User: The target is a TonB C-terminal domain-containing protein from an Oxalobacteraceae bacterium: MFGSVDQDIGVTMYIDSWRQKVERNGNMNYRPSAPDGAREDPVVTVSIRSDGSVEEIAIVRSSGLPEIDNAVRRIVGLYARYGAFPPDLARRYDVIEIRRIWRFDDKLRIREEMR

The starting binder is an antibody Fv: VH: QVQLQQSGAELVKPGASVKLSCKASGYTFTRYLMYWVKQRPGQGLEWIGEIDTENGYTNFNEKFKSKATLTVDKSSSTAYMQLSSLTSEDSAVYYCTRAPGAGYWGQGTLVTVSA VL: DIQMTQSPASLSVSVGETVTITCRASENIDSILAWYQQKQGKSPQLLVYAADKLEDGVPSRFSGSGSGTQYSLKINSLQSEDFGSYYCQHRLEAPRTFGGGTKLEIK

A model of the two together, with the target as the first chain:
């Protein structure tokens, strides 16, 4: 096992795979109409159980625009299928919380929060 | 093993404030949200609000937005809820619960508001 | 806010019977719903997550079902340790409201 959860490569790899799937699905199936300038990029947490199911969605910092916040929930809840954790990851974690900034420009980009 | 240890029972006067604590152990505190839940004697569960333990962002049930203040101390892995301007309506057991992985609840703190 | 309407509020049943508890959401919650059991004097315990996924350690006589706005918790062959209170909760967005609860009493 790696030293800290933040450095767990299994978690990092799962989140990156998840991110790629969500970006692809969002960009293929849903793009909200939102002008630049007067909004925040939402900070979103998605809780994934070891079987790949979504336990909860939290928009911890709203975009300030309902259509953006609703798009986040729709993309996670309606348009995405997620894989189960690999066996060794499932033994270490029952659930992973994926906290990311969701940026809706010309396409959806999911990025780490700047510290 | 995940554990949420809550502070002890409080007996307080109307109009006072009280600050409840919830100390987390057995997991990386800042990777998960903390929720707070109210239960009046013989009554159901009410969701009060949530705090992002990394960033301090909060979301509240509007009913409790002026009543409850949520904070965290990352160095001690402790979440706090302050209840202000206490009335008899605030007499209840208050739980902290880790989100996600909704199977992890503190043992509850009884608050009794009595003249 | 999404309201959760849970029924029945109370139920008296005998050991061995089958019980169904229902929750209706005021809008689609995409199966992002949990069921909890609370025994007298204890913290709530998770039974079901994501509407139909059984939490590890929960007896297989419990099952969740539903989608959209309609959800159910079923208890087959009720045991004496199953009496207590049951709550649904959606976890789609804040506020993450609970149903009003169902008190299950042994007859």
């Amino acid at each position: 096992m790696f030293g800290s959860v933040d450095q767990d490569i299994g978690v990092t790899m799962y989140i990156d795979s998840w991110r790629q799937k969500v970006e692809r699905n969002g960009n293929m199936n849903y793009r909200p109409s939102a002008p630049d300038g007067a909004r925040e990029d939402p900070v979103v947490t998605v809780s994934i159980r070891s079987d790949g199911s979504v336990e909860e969605i939290a928009i911890v910092r709203s975009s300030g625009l309902p259509e953006i916040d609703n798009a986040v929930r729709r993309i996670v809840g309606l348009y995405a299928r997620y894989g189960a954790f690999p066996p060794d990851l499932a033994r270490r974690y029952d659930v992973i919380e994926i906290r990311r900034i969701w940026r809706f420009d010309d396409k959806l980009r999911i990025r780490e929060e700047m510290r | 093993q995940v554990q949420l240890q809550q502070s002890g029972a409080e007996l307080v006067k109307p109009g006072a404030s009280v600050k409840l604590s919830c100390k987390a152990s057995g997991y990386t505190f800042t990777r998960y949200l903390m929720y707070w839940v109210k239960q009046r004697p013989g009554q159901g569960l009410e969701w009060i609000g949530e705090i992002d333990t990394e960033n301090g962002y909060t979301n509240f049930n509007e009913k409790f937005k002026s009543k409850a203040t949520l904070t965290v101390d990352k160095s001690s892995s402790t979440a706090y809820m302050q209840l202000s301007s206490l009335t008899s309506e605030d007499s209840a057991v208050y739980y902290c619960t880790r989100a996600p992985g909704a199977g992890y609840w503190g043992q509850g703190t009884l608050v009794t508001v009595s003249a | 806010d999404i309201q959760m309407t849970q029924s029945p509020a109370s139920l008296s049943v005998s050991v061995g019977e089958t019980v169904t508890i229902t929750c209706r959401a005021s809008e689609n919650i995409d199966s992002i719903l949990a069921w909890y059991q609370q025994k007298q004097g204890k913290s709530p315990q998770l039974l079901v997550y994501a509407a139909d996924k059984l939490e590890d350690g929960v007896p297989s006589r419990f099952s969740g079902s539903g989608s959209g706005t309609q959800y159910s918790l079923k208890i087959n062959s009720l045991q004496s340790e199953d009496f207590g209170s049951y709550y649904c909760q959606h976890r789609l967005e804040a506020p993450r409201t609970f149903g009003g609860g169902t008190k299950l009493e042994i007859k």

Where does it sit?

Reply: It lies along the target strand from E55 to R61, which runs from acidic to hydrophobic to basic, and reaches target R49, R73 and R99. Numbering is sequential along each chain, and binder residues are marked heavy or light. Every structure and effect on binding here comes from computation, not experiment.

User: Do heavy Y35V, light D56E and light E93D favour binding?

Reply: They strongly disfavour it, in the prediction. Heavy V35 loses tyrosine's hydrogen bond to target E56, light E56 no longer approaches the like-charged target D94, and light D93 keeps the salt bridge to target R73. Heavy E50 also ends up near target E56, possibly repelling it. No single replacement can be blamed.

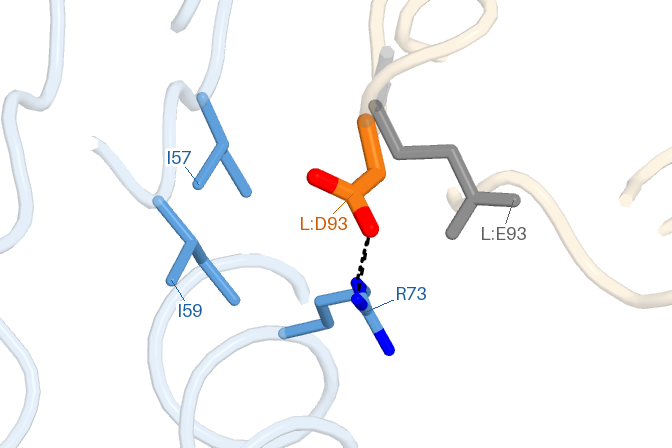
Light E93D near target I57, I59 and R73, with the old side chain gray, the new orange and target residues blue. Each close-up shows one of several predicted models, with close polar atoms joined by dashes; the text counts only contacts that most of the models share.

User: Which binds more tightly, the running best or a design with heavy R31L, light L92A and light R96Q?

Reply: The running best, by a wide predicted margin. Originally, heavy R31 pairs with target D6, light L92 rests against target R73, and light R96 hydrogen-bonds to target I57's backbone. The design cannot be placed reliably, so its contacts are unknown.

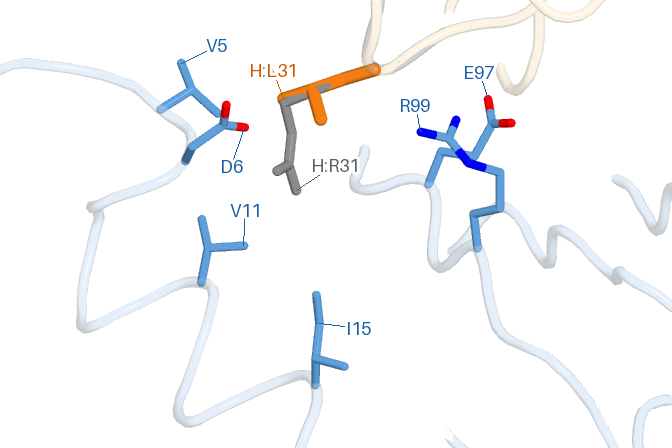
Heavy R31L overlaid on the earlier pose, near target V5, D6, E97 and R99.

User: With heavy A102D, does the binder hold on as well?

Reply: No, its modelled hold is far weaker. Heavy A102 only grazes target R49 and E55. No trustworthy arrangement emerges for aspartate, but an acid beside target E55 plausibly repels it.

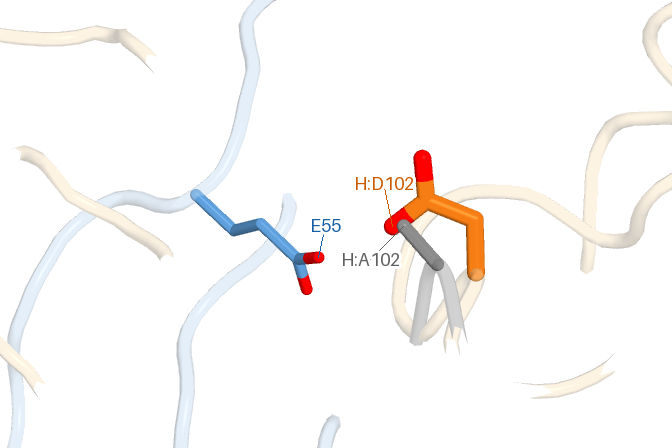
Heavy A102D overlaid on the earlier pose, beside target E55.

User: Do heavy L33A, light Y49Q and light R96N leave the target bound more firmly?

Reply: No, much less firmly, as computed. Heavy L33 normally meets target V60, light Y49 lies against target R49, D51 and E55, and light R96 reaches target I57. Smaller side chains may fall short, though the new geometry is uncertain.

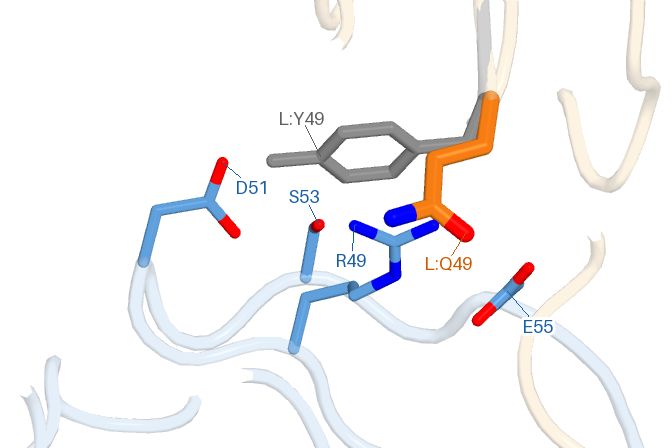
Light Y49Q overlaid on the earlier pose, near target R49, D51, S53 and E55.

User: Would heavy Y57W, heavy A99Y and light K53T compromise the hold?

Reply: Yes, the predicted loss is large. Heavy Y57 leans on target V60 and R61, heavy A99 skims target E56 and E97, and light K53 brushes target D51 and S53. Added bulk might cause crowding, but no dependable structure shows it.

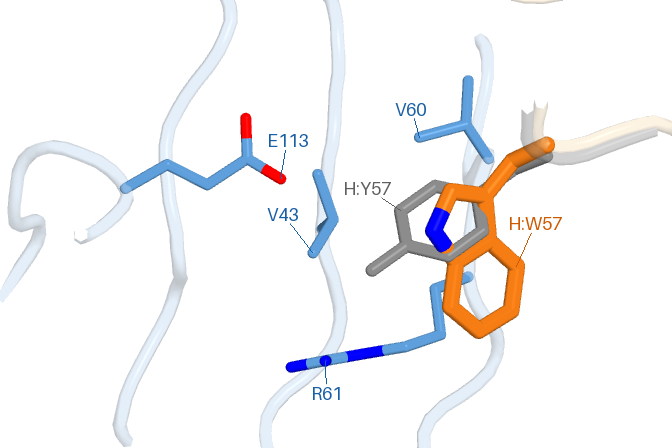
Heavy Y57W overlaid on the earlier pose, near target V60 and R61.

User: Do light D30Q, light Y49W and light R96L cost any binding?

Reply: Yes, much of the predicted binding is lost. Light D30 hardly reaches target G77, whereas light Y49 and R96 hydrogen-bond to target D51 and I57. Disturbing those bonds may matter, but the design's placement is unresolved.

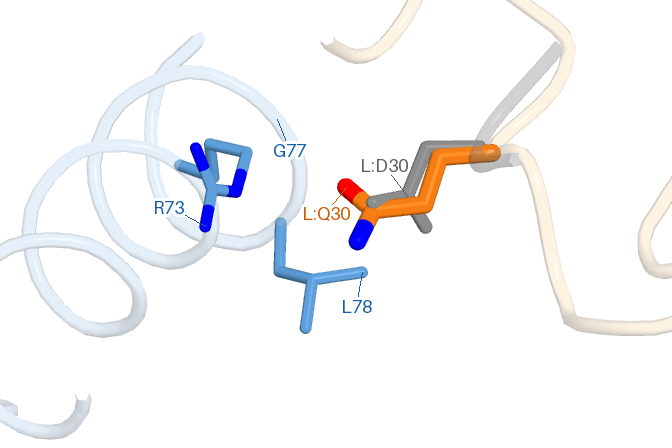
Light D30Q overlaid on the earlier pose, near target R73, G77 and L78.

User: Does light L92W favour binding or disfavour it?

Reply: It favours predicted binding and is carried forward. Leucine touches only target R73, while tryptophan also covers target I57, probably because its broad ring buries more nonpolar surface. Elsewhere, heavy Y32 gains a hydrogen bond to target V95's backbone, and light R91 a salt bridge to target E55.

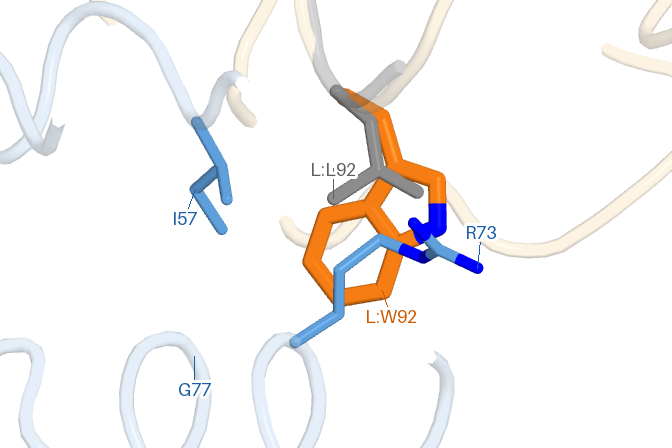
Light L92W near target I57, R73 and G77.

User: Compare light W92D with the running best: which binds more tightly?

Reply: The running best is predicted to, by far. Aspartate yields no reliable complex. A small acid seems a poor substitute for a ring against target I57, even with the positive target R73 nearby.

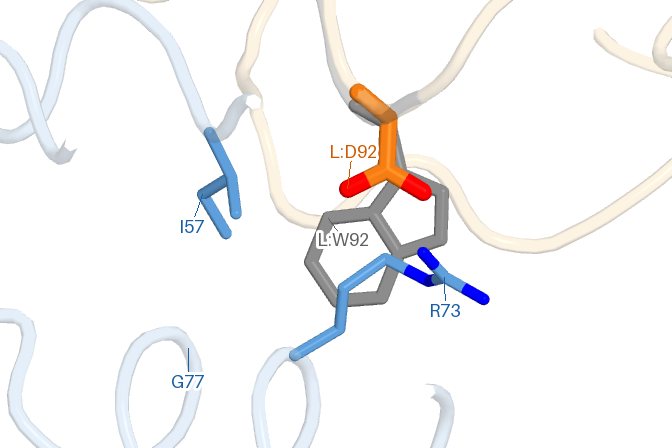
Light W92D overlaid on the earlier pose, near target I57, R73 and G77.

User: Does the light I32G design still hold on as well?

Reply: No, it is expected to hold far less well. Light I32 nestles against target V54 and I57. Glycine presumably leaves this hydrophobic patch uncovered, although the resulting structure is uncertain.

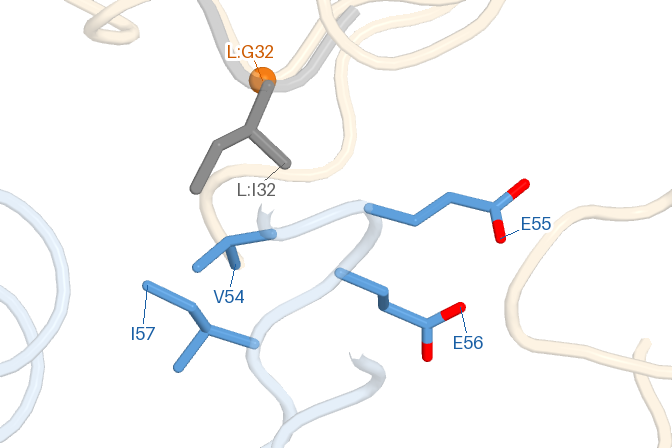
Light I32G overlaid on the earlier pose, near target V54 and I57.

User: I wonder whether heavy P100G leaves the target bound more firmly.

Reply: Yes, more firmly in the model, so it joins light W92. Proline's packing against target S47, V95 and E97 gives way to a hydrogen bond from glycine's backbone to target E97. Heavy A102's backbone now bonds to target E55, and heavy Y104 to target D94, though light Y49 and R91 lose contacts with target E55. Flexibility may let this CDR-H3 loop fit better.

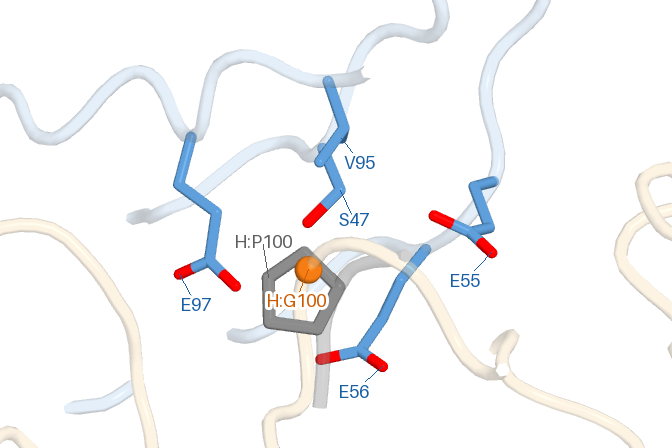
Heavy P100G near target S47, E55, E56, V95 and E97.

User: Would heavy Y104K compromise the hold?

Reply: Unlikely; the computed hold is about the same, and the running best stays. Tyrosine's hydrogen bond to target D94 disappears and lysine finds no lasting partner, suggesting that bond contributes little.

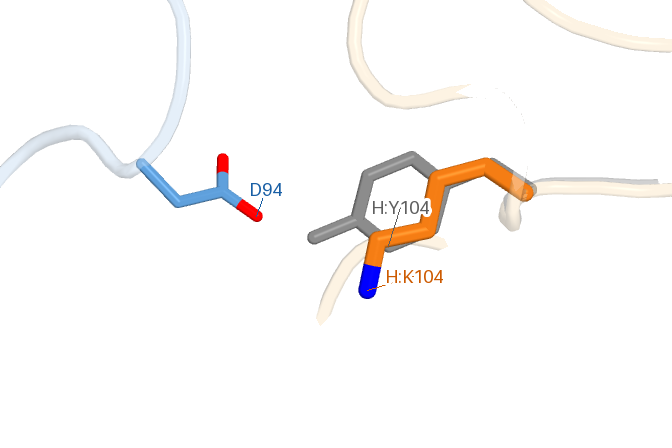
Heavy Y104K near target D94.

User: Do heavy Y35F, heavy D52E and light R96P cost anything?

Reply: Yes, predicted binding drops sharply. Beforehand, heavy Y35 bonds to target E56, heavy D52 pairs with target R99, and light R96 engages target E56, I57 and A58. Proline cannot supply arginine's charge or hydrogen bonds, but without a credible structure the cause stays open.

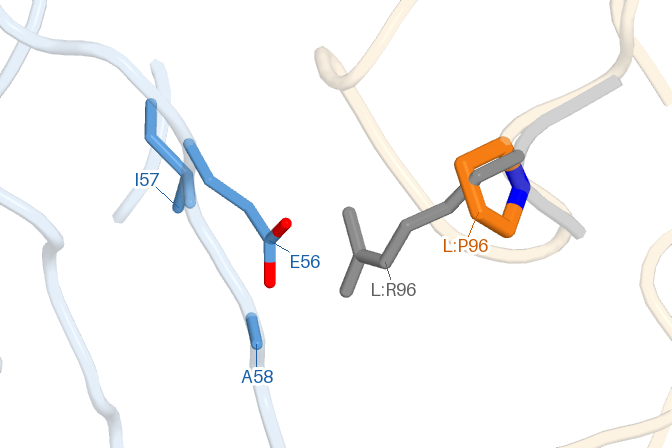
Light R96P overlaid on the earlier pose, near target E56, I57 and A58.

User: Do heavy Y35F, heavy G101R and light D30A favour binding?

Reply: They are predicted to favour it, and all enter the running best. Heavy F35 still contacts target E56, without the hydrogen bond. Heavy R101 trades glycine's backbone bond to target E55 for a salt bridge to target D94 and packing against target V95 and R49, despite the latter's like charge. Light A30 settles against target G77 and L78, nonpolar neighbours that may suit it better than aspartate. Heavy T30, R31 and Y32 lose hydrogen bonds to the target, and the net gain cannot be credited to one replacement.

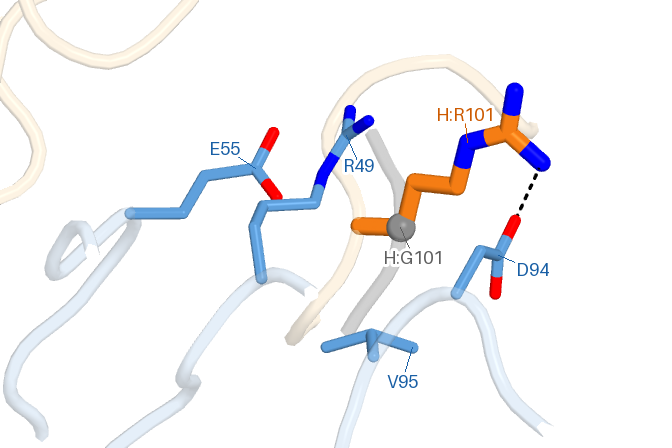
Heavy G101R near target R49, E55, D94 and V95.

User: Which binds more tightly, the running best or a design with heavy Y57P, heavy A102S and light R96K?

Reply: Neither; they look equivalent in the prediction, so the running best stays. Heavy P57 gives up most contact with target V60 and R61, heavy S102 adds a hydrogen bond to target E55, and light K96 preserves the bond to target I57's backbone. Gains and losses may cancel.

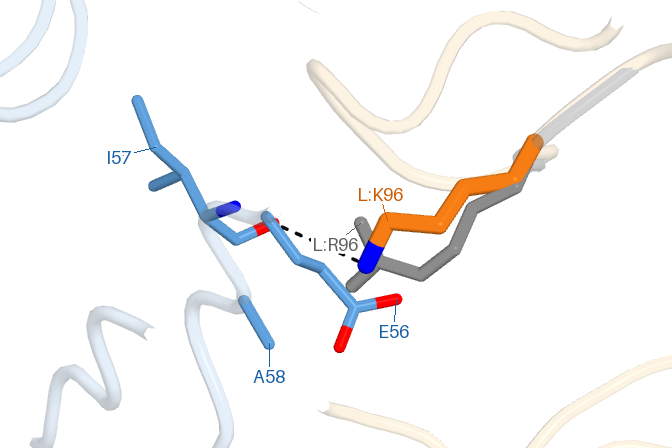
Light R96K near target E56, I57 and A58.

User: With light R91H, does the binder hold on as well?

Reply: No, its predicted hold is much poorer. Light R91 forms a salt bridge with target E56 and pairs backbone to backbone with target I57. Histidine, shorter and mostly neutral, probably cannot keep that bridge, though its position is undetermined.

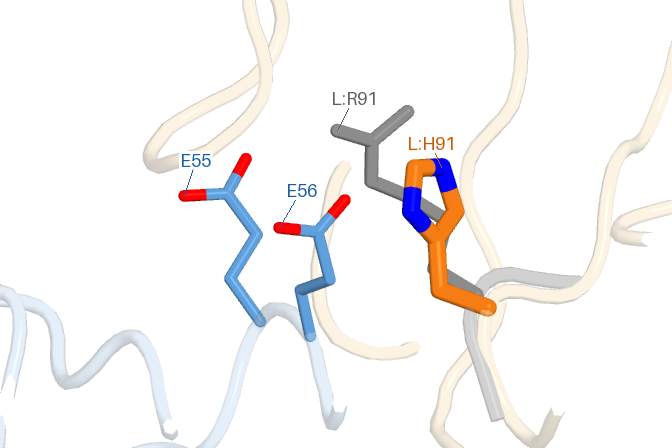
Light R91H overlaid on the earlier pose, near target E55 and E56.

User: Do heavy E54M, heavy A102P and light R96N leave the target bound more firmly?

Reply: No, far less firmly as modelled, and the binder sits differently. Heavy M54 grazes target I101 and R103 rather than R99, while heavy P102 and light N96 lose the bonds to target E55 and I57. Proline's missing backbone NH and asparagine's short reach could both contribute.

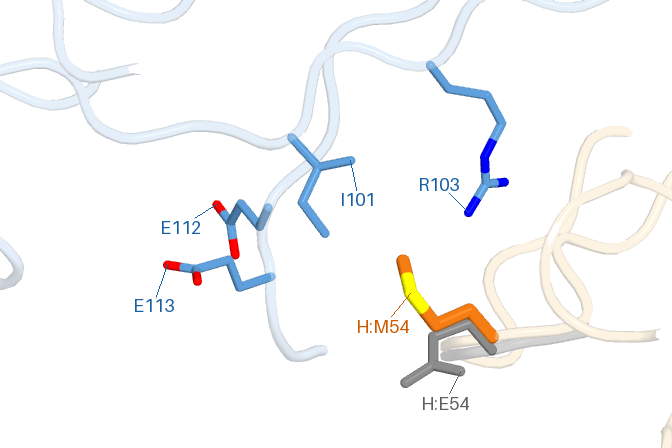
Heavy E54M, with the old binder overlaid on the new pose, near target I101 and R103.

User: Would light Y49T compromise the hold?

Reply: Yes, severely, according to the prediction. Tyrosine lies against target R49 and E55 and hydrogen-bonds to target D51. Threonine still touches target E55 but bonds to target R49 instead. Light K53 gains a salt bridge to target D51, yet heavy Y57 and R101 lose packing against target V60 and R49 respectively, suggesting the ring supports the wider interface.

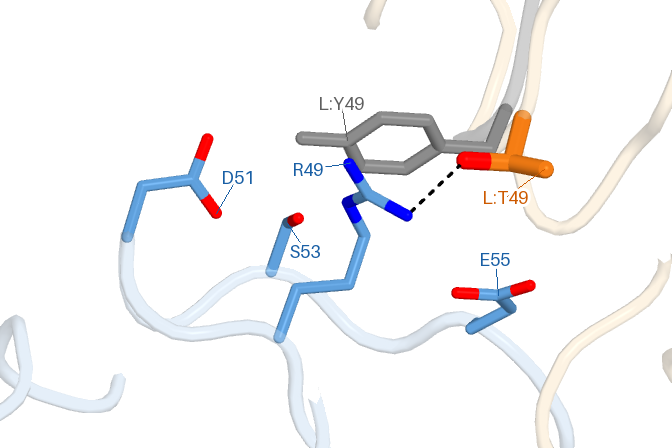
Light Y49T near target R49, D51, S53 and E55.

User: Which design is best overall?

Reply: The one carrying heavy Y35F, P100G and G101R with light D30A and L92W, predicted to bind far better than the start: VH: QVQLQQSGAELVKPGASVKLSCKASGYTFTRYLMFWVKQRPGQGLEWIGEIDTENGYTNFNEKFKSKATLTVDKSSSTAYMQLSSLTSEDSAVYYCTRAGRAGYWGQGTLVTVSA VL: DIQMTQSPASLSVSVGETVTITCRASENIASILAWYQQKQGKSPQLLVYAADKLEDGVPSRFSGSGSGTQYSLKINSLQSEDFGSYYCQHRWEAPRTFGGGTKLEIK

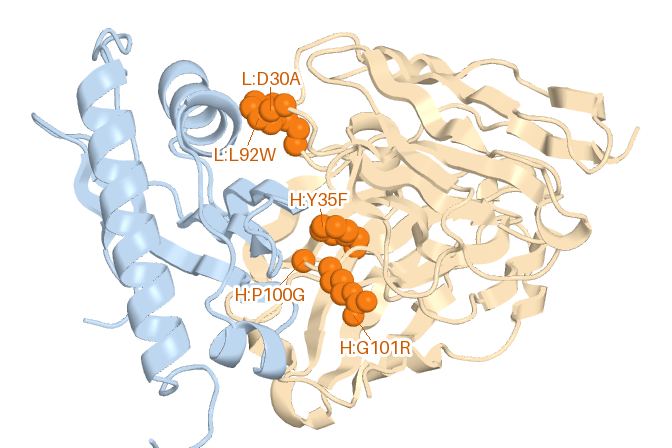
The final complex, target pale blue and binder pale orange, with side chains that differ from the start as orange spheres.

User: What does this target want from a binder?

Reply: The predictions favour positive charges and hydrogen-bond donors along target E55 to I57: arginine at light 91, a long basic residue at light 96, and the backbone of heavy G100 and A102. They also favour nonpolar cover for target I57 from light I32 and W92, and tyrosine at light 49 beside target R49 and D51. Heavy R101 facing target D94, heavy F35 and light A30 are favoured as a group; the evidence for light 96 likewise comes only from combined replacements.

Around the edge, heavy R31, heavy D52 and light E93 keep salt bridges to target D6, R99 and R73, while heavy 104 and perhaps heavy 57 tolerate change. The predictions argue against aspartate at heavy 102 or light 92, shrinking light 32 or 49, and removing the positive charge at light 91 or 96.